# Side-chain swaps in an antibody Fv against proteic killer suppression protein

A leucine in a surface loop, met by tyrosines from the antibody's heavy chain, marked this site on the proteic killer suppression protein of Actinomycetes. All structures were computed rather than measured, as was every verdict on whether a swap strengthened, weakened or maintained binding.

Target sequence: MDVGYKDNKLEKLCTNQREMQRKRPDIQKKLRLRINALRAAETLGDLVADDPGGAWHDLHGKRAGTWAGELSGNWRLLVEPTPNALSAVDATVVDIEDYH

Starting Fv: VH: QVQLVQSGAEVKKPGASVKVSCKASGYTFTSYDIHWVRQAPGQGLEWMGYIYVSDGVTNYHQNFKDRVTMTRDTSISTAYMELSRLRSDDTAVYYCARLLRTRASLKGLDPWGQGTTVTVSS VL: DIVMSQSPSSLSASVGDRVTITCKSSQSVYFSRKNINYLAWYQQKPGKSPKLLIYWASNRASGVPDRFSGSGSGTDFTLTISSLQPEDFATYYCQQIYRGYTFGQGTKLEIK

Predicted structure:
């Protein structure tokens, strides 16, 4: 997929291994796996099929159109496919969130 | 030629279920989403949901989530929509449609099936 | 949900007239990274299924005559028929596919 980032801080965290290790050693391995899977997949549907460890799913309600991929038991990588469809070829990383 | 052919008209009583079929031909069935859209008499188009045919993952409009099931059988290039606990206001024409796409992005719904009239009356 | 509002709800016109139909979305449907507006237009004749006319706000679908054109960006979109033909009397729907798949309420175009 064509992967974008909401801001430069997220981009640095998701693409710079030293920044990832320094700021988020707790999720570093899984974050690298999720970002690599995003880049390798042609579509969102292929991502869901090809990265089962990510347990990718669409959120509901006001957050519909944001998809979550697993980083740990509690932490999620949030991406916004554009458009919100399994055939989408574009994704934007929008957050790394603690799922209580 | 690319086409979607739907099952015939149905008459149902309140509380029953209906299952509409949509057979695809002339393209690679597993490469596209199939959408379901309904239209009540004299009304506009109402989007119900889609199925990503490749893996069978579905996305339903909140208004139908508890009553609709969308499935497919890739061996016969056929999508299905089942609506349960029917009520009189479910009387409508039900369409299947393919979401057309390229590697650049998604376009729109093309083609549409001919429609299936479902009448729910007591 | 992104709400789609069409105007007018109906209109009467004569063969040869220029017709415009508008569609407004409650939120932008524009994706700046690819310069795409996720807005489609459909034509539906009585007793028939809808037909895709326009995708990405301004691109004609295959086999659609040149008299049909789409314009607009972000939240405001227009379908134009430059010279109305007898076969163009139908109901027209816009649809956004940016987030969800919402249709406008439709615009019925009748012969005068």
């Amino acid at each position: 997929m064509d992967v974008g980032y909401k801001d430069n801080k997220l981009e640095k965290l998701c693409t710079n291994q030293r920044e990832m290790q320094r700021k988020r050693p707790d999720i570093q391995k899984k974050l690298r796996l999720r970002i690599n899977a995003l880049r390798a997949a042609e579509t969102l549907g292929d991502l869901v099929a090809d990265d089962p460890g990510g347990a990718w799913h669409d959120l509901h309600g006001k957050r519909a159109g944001t998809w979550a991929g697993e980083l740990s038991g509690n932490w999620r990588l949030l991406v916004e496919p554009t458009p919100n469809a399994l055939s989408a070829v574009d994704a934007t990383v929008v957050d790394i969130e603690d799922y209580h | 030629q690319v086409q979607l052919v739907q099952s015939g008209a149905e008459v149902k009583k309140p509380g029953a279920s209906v299952k509409v079929s949509c057979k695809a031909s002339g393209y690679t069935f597993t490469s596209y989403d199939i959408h379901w859209v309904r239209q009540a008499p004299g009304q506009g188009l109402e989007w119900m949901g889609y199925i990503y045919v490749s893996d069978g993952v579905t996305n339903y409009h909140q208004n139908f989530k508890d009553r609709v099931t969308m499935t497919r059988d890739t061996s016969i290039s056929t999508a299905y929509m089942e609506l349960s606990r029917l009520r009189s206001d479910d009387t409508a024409v039900y369409y299947c449609a393919r979401l057309l796409r390229t590697r650049a992005s998604l376009k729109g719904l093309d083609p549409w099936g001919q429609g299936t009239t479902v009448t729910v009356s007591s | 949900d992104i709400v789609m509002s069409q105007s007018p709800s109906s209109l009467s016109a004569s063969v040869g007239d220029r017709v415009t139909i508008t569609c407004k979305s409650s939120q932008s449907v524009y994706f700046s990274r690819k310069n795409i507006n996720y807005l489609a237009w459909y034509q539906q004749k009585p007793g028939k299924s809808p037909k895709l006319l326009i995708y990405w706000a301004s691109n004609r679908a295959s086999g659609v005559p040149d008299r049909f054109s789409g314009s607009g960006s972000g939240t405001d979109f227009t379908l134009t028929i430059s010279s109305l033909q007898p076969e163009d009397f139908a109901t027209y729907y816009c649809q956004q596919i940016y987030r969800g798949y919402t249709f406008g309420q439709g615009t019925k175009l009748e012969i005068k």

Numbering is sequential along each chain. Antibody residues are labelled heavy or light, and all others belong to the target. At the start, heavy Y50, Y52 and V57 gathered around that leucine, L86, while the light chain covered T82, P83 and N84 and brought positive charges to D2, E80 and D90. Each round made one swap in the template, meaning the best design so far, and was compared with it.

Round 1. Heavy L106M ranked far lower than the starting template. The leucine, in CDR-H3, had rested against target P83 and S87, but with methionine the complex could not be modelled reliably. A compact, branched side chain may have fitted this stretch of loop better than a longer, more flexible one.

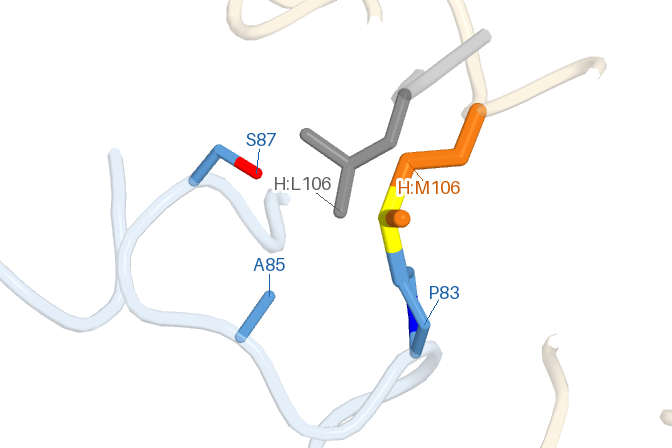
Heavy L106M near target P83, A85 and S87, with the old side chain in gray, the new one in orange and target residues in blue. In every panel, a dashed line is a polar contact in that particular model; the discussion ignores those that don't recur across predictions.

Round 2. Heavy V57L ranked higher and became the template. Valine at this CDR-H2 position had touched only target L86. Leucine kept that contact and also reached V48 in the neighbouring helix, so its extra carbon probably let it cover both hydrophobic side chains at once.

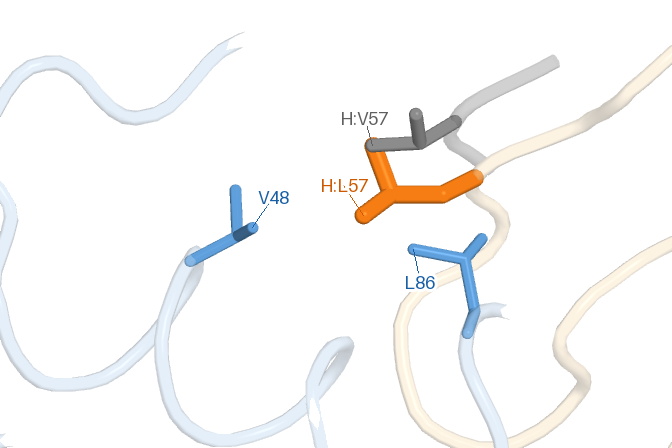
Heavy V57L with target V48 and L86.

Round 3. Heavy R103K left the ranking about the same and was not carried forward. Arginine and lysine alike only grazed target V89 from CDR-H3. Exchanging one positive side chain for another at the rim apparently altered little.

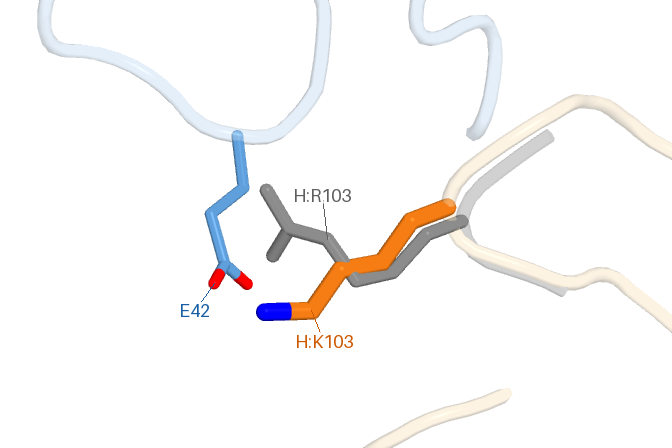
Heavy R103K with target E42.

Round 4. With light Y38I, the design was expected to be a much weaker binder. The CDR-L1 tyrosine had lain against target P83, and the isoleucine variant gave no dependable placement on the target. Aromatic rings often stack well on proline, and isoleucine presumably lacked the reach and flat face to do the same.

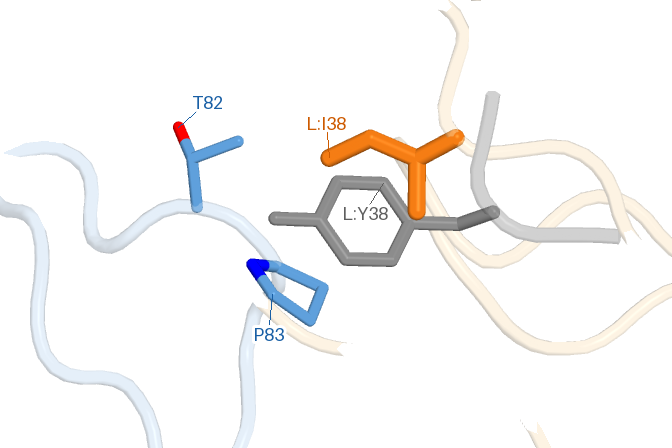
Light Y38I beside target T82 and P83.

Round 5. Heavy Y50L ranked far worse. In the template, this CDR-H2 tyrosine both pressed against target L86 and hydrogen-bonded to its backbone. Leucine, shorter and without a hydroxyl, held no consistent contact with the target, which suggested that hydrophobic character alone was not enough here.

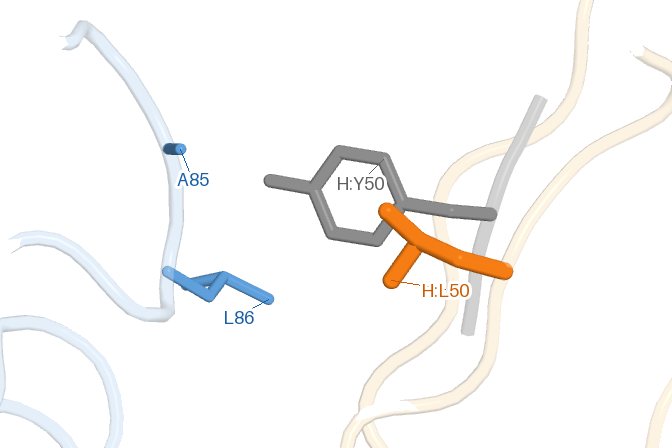
Heavy Y50L with target A85 and L86.

Round 6. Heavy S105R ranked far below the template. The CDR-H3 serine had only brushed target P83, V89 and D90. Although arginine could in principle pair with that aspartate, no trustworthy model of the complex emerged. The likeliest reading was that the position had too little room for so large a side chain.

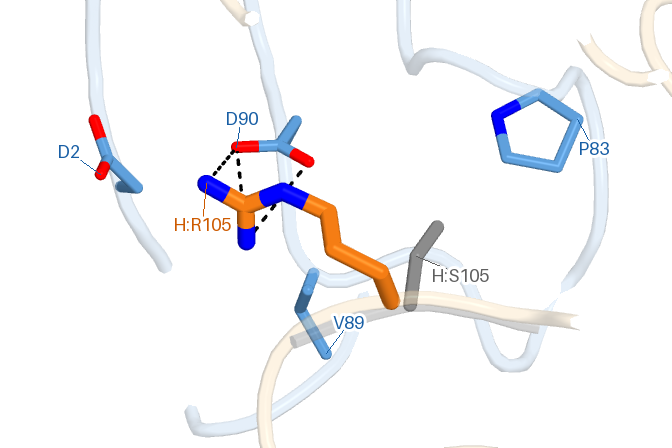
Heavy S105R among target D2, P83, V89 and D90.

Round 7. Heavy Y50V was expected to give a weaker binder. Valine kept neither the tyrosine's packing against target L86 nor its hydrogen bond to the backbone there. Elsewhere, light R99 gained a hydrogen bond to the backbone of target A64, though it was unclear whether this made the setback milder than with leucine. Both replacements pointed to a need for the tyrosine's ring, its hydroxyl or both.

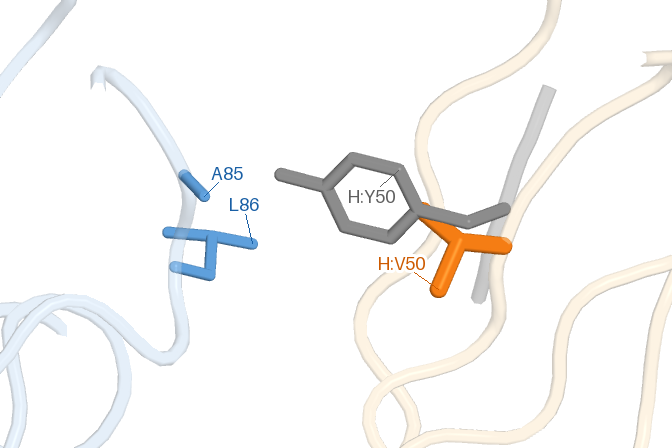
Heavy Y50V with target A85 and L86.

Round 8. Light Y101F ranked far higher and joined heavy V57L in the template. Tyrosine at this CDR-L3 position had scarcely met target A85, whereas phenylalanine settled against it. Removing the hydroxyl plausibly let the ring approach the alanine's methyl group without the cost of burying a polar atom.

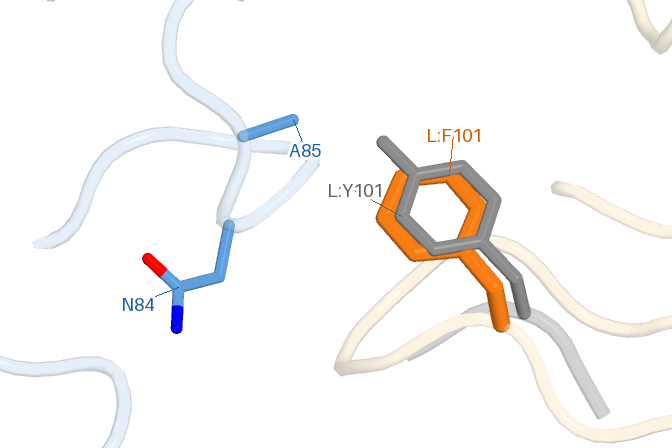
Light Y101F beside target N84 and A85.

Round 9. Heavy A104T ranked about level with the template, which stayed as it was. Both side chains made only glancing contact with target V89 and D90 from CDR-H3. Heavy Y52 picked up packing against target S87, with no evident benefit.

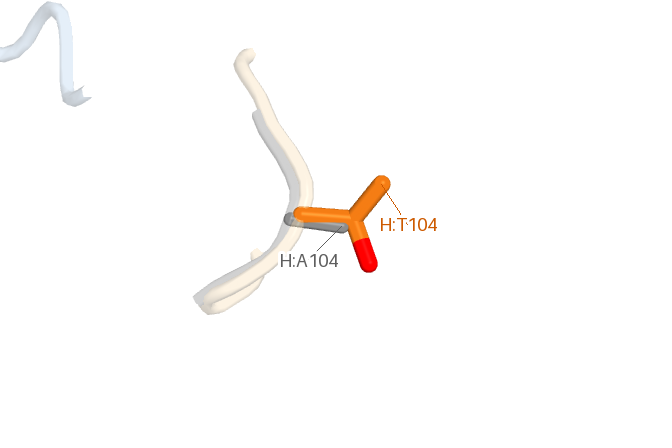
Heavy A104T, with no target residue close enough to be drawn.

Round 10. Light F31W was expected to make a far weaker binder. Like the phenylalanine in CDR-L1, tryptophan lay against target T82 and D90, but nearby light R33 lost its hydrogen bond to the backbone of target A91. The larger ring may have disturbed that neighbour, and a new contact between heavy Y52 and target S87 did not compensate.

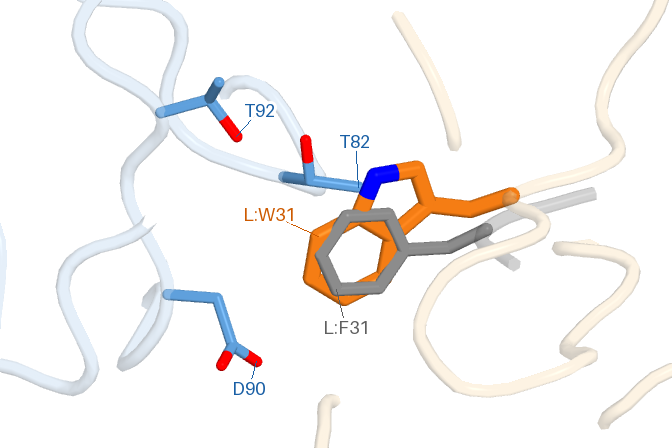
Light F31W with target T82, D90 and T92.

Round 11. Light F31H ranked much worse. Histidine stayed against target T82 and hydrogen-bonded to it, but gave up the packing on D90. Light R33 traded its hydrogen bond to the backbone of target D2 for a salt bridge with that residue, while heavy Y52 and heavy L106 gained contact with target S87 and A88, respectively. Despite these additions, the smaller, polar ring seemed a poor substitute for phenylalanine's nonpolar face.

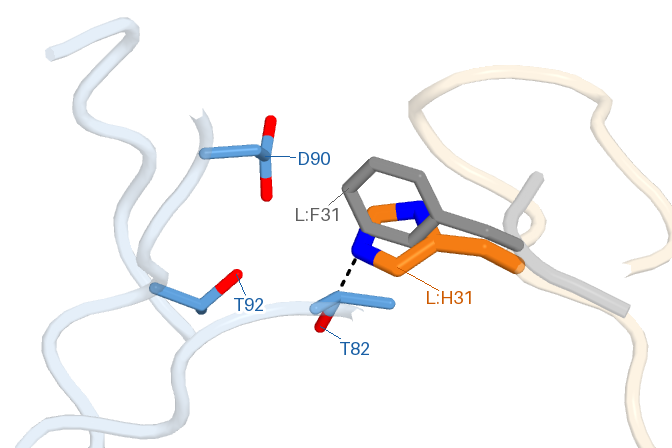
Light F31H with target T82, D90 and T92.

Round 12. Heavy Y52M ranked lower. Methionine preserved the CDR-H2 tyrosine's packing against target G45 and L86 but lost its hydrogen bonds to T43 and D46. Heavy D55 also came close to target D46, putting negative charges side by side. Either the missing hydroxyl or that repulsion could have contributed.

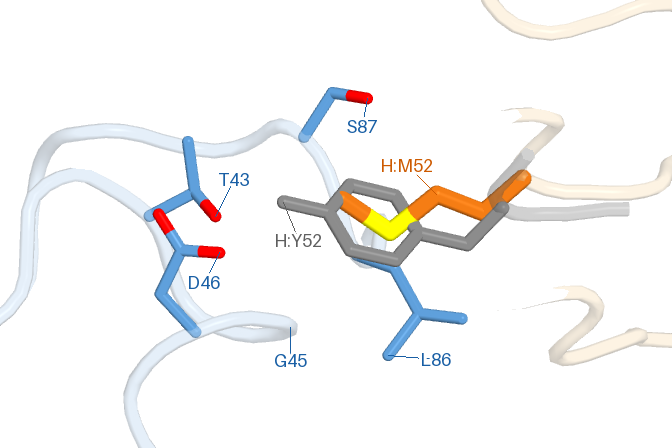
Heavy Y52M among target T43, G45, D46, L86 and S87.

Round 13. After heavy D33I, the Fv was expected to be a much weaker binder. The CDR-H1 aspartate had formed a hydrogen bond with target S87, and with isoleucine the antibody's position on the target became uncertain. A branched hydrocarbon probably left the serine without a polar partner and may also have crowded the loop.

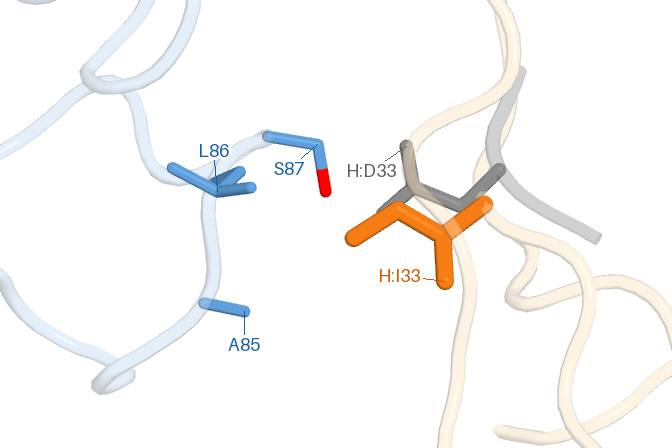
Heavy D33I beside target A85, L86 and S87.

Round 14. Light F31Y ranked worse than the template. Tyrosine retained the packing against target T82 and D90 and added a hydrogen bond to D90. Light R33, however, lost its hydrogen bonds to target T92 and the A91 backbone while gaining a salt bridge with D2, and heavy D55 drew near the like-charged target D46. The added hydroxyl appeared to cost more in the surrounding network than it supplied.

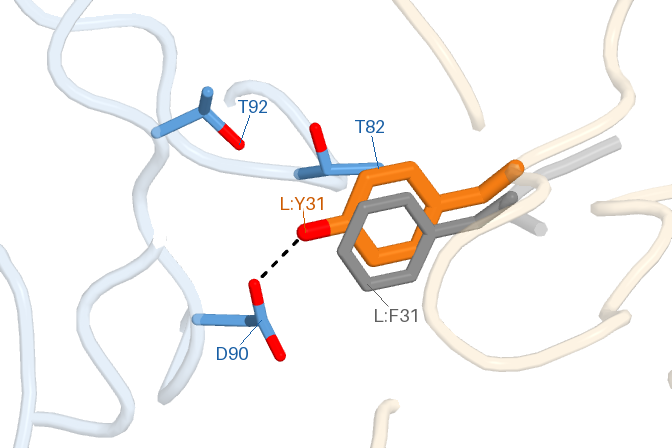
Light F31Y with target T82, D90 and T92.

Round 15. A weaker binder was expected from heavy Y52T. Threonine still touched target L86, but lost the tyrosine's contact with G45 and its hydrogen bonds to T43 and D46. Heavy D55 again sat close to target D46. Taken with the methionine result, this suggested that the position needed a hydroxyl held at the end of a long, rigid side chain.

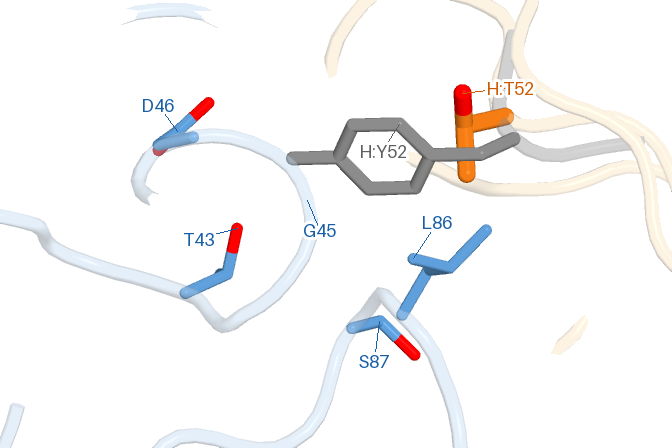
Heavy Y52T among target T43, G45, D46, L86 and S87.

Round 16. Light F31L ranked far lower. Leucine met target T82 and D90 as phenylalanine had, while light R33 lost its hydrogen bond to target T92 and gained contact with G4. Heavy Y52 also reached target S87, and light R99 hydrogen-bonded to the backbone of target A64. The contacts alone did not explain so large a drop, but every replacement of light F31 cost light R33 a hydrogen bond, hinting that the phenyl ring helped position the arginine.

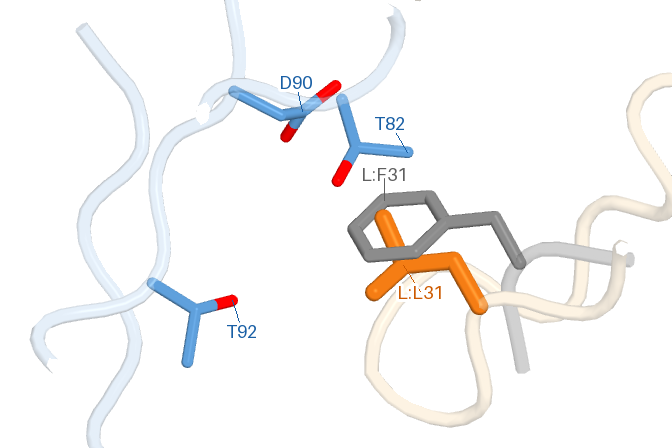
Light F31L with target T82, D90 and T92.

Round 17. Heavy D55Y was expected to give a stronger binder and entered the template. The CDR-H2 aspartate had only skimmed target G45 and A49. Tyrosine lay along the helix against D46 and A49 and hydrogen-bonded to D50, while heavy Y52 gained contact with target S87 and heavy L57 with target G45. The benefit could have come from the new contacts, from removing a negative charge beside an acidic helix, or from both.

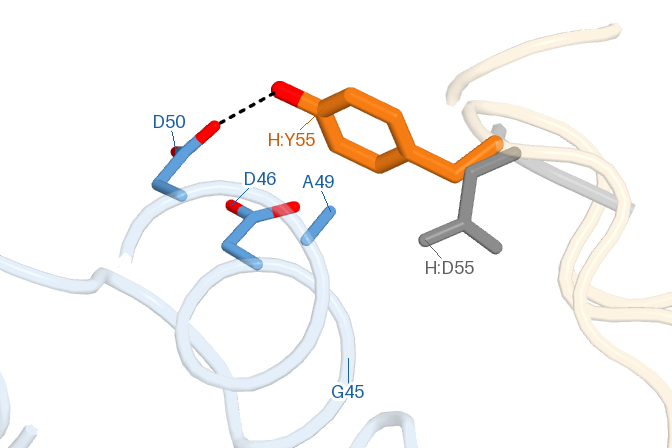
Heavy D55Y with target G45, D46, A49 and D50.

The best design overall carried heavy V57L, heavy D55Y and light Y101F. It ranked far higher than the start, and its interface was predicted with confidence.

Final Fv: VH: QVQLVQSGAEVKKPGASVKVSCKASGYTFTSYDIHWVRQAPGQGLEWMGYIYVSYGLTNYHQNFKDRVTMTRDTSISTAYMELSRLRSDDTAVYYCARLLRTRASLKGLDPWGQGTTVTVSS VL: DIVMSQSPSSLSASVGDRVTITCKSSQSVYFSRKNINYLAWYQQKPGKSPKLLIYWASNRASGVPDRFSGSGSGTDFTLTISSLQPEDFATYYCQQIYRGFTFGQGTKLEIK

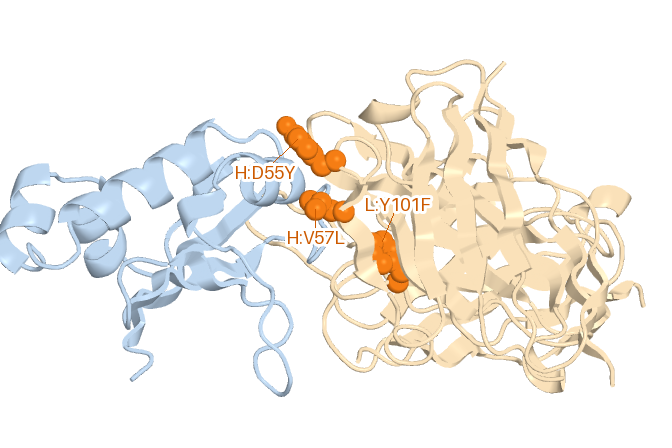
The whole final complex, with the target in pale blue, the antibody in pale orange and side chains that differ from the start as orange spheres.

The predictions favored a binder that enclosed the target loop from T82 to S87 with closely fitted, mostly aromatic side chains. Around L86, they preferred tyrosines at heavy 50 and 52, which supplied both packing and hydrogen bonds, and leucine at heavy 57, long enough to reach V48. Target P83 was best served by light Y38 and heavy L106, A85 by the nonpolar ring of light F101, and S87 by the polar heavy D33. Along the acidic helix, tyrosine was preferred to aspartate at heavy 55.

On the target's strands, the models favored a plain phenyl ring at light 31, beside the positive light R33 and K34 that engaged D2 and D90. Those basic residues were never swapped, nor was light Y98 at T82 and N84, so their value was inferred from contacts alone. Heavy 103 and 104 tolerated modest swaps without gain. The predictions argued against replacing the contacting aromatics with non-aromatic side chains, putting a bulky residue at heavy 105, methionine at heavy 106 or a hydrophobic residue at heavy 33, and adding a hydrogen bond at light 31 at the expense of those made by light R33.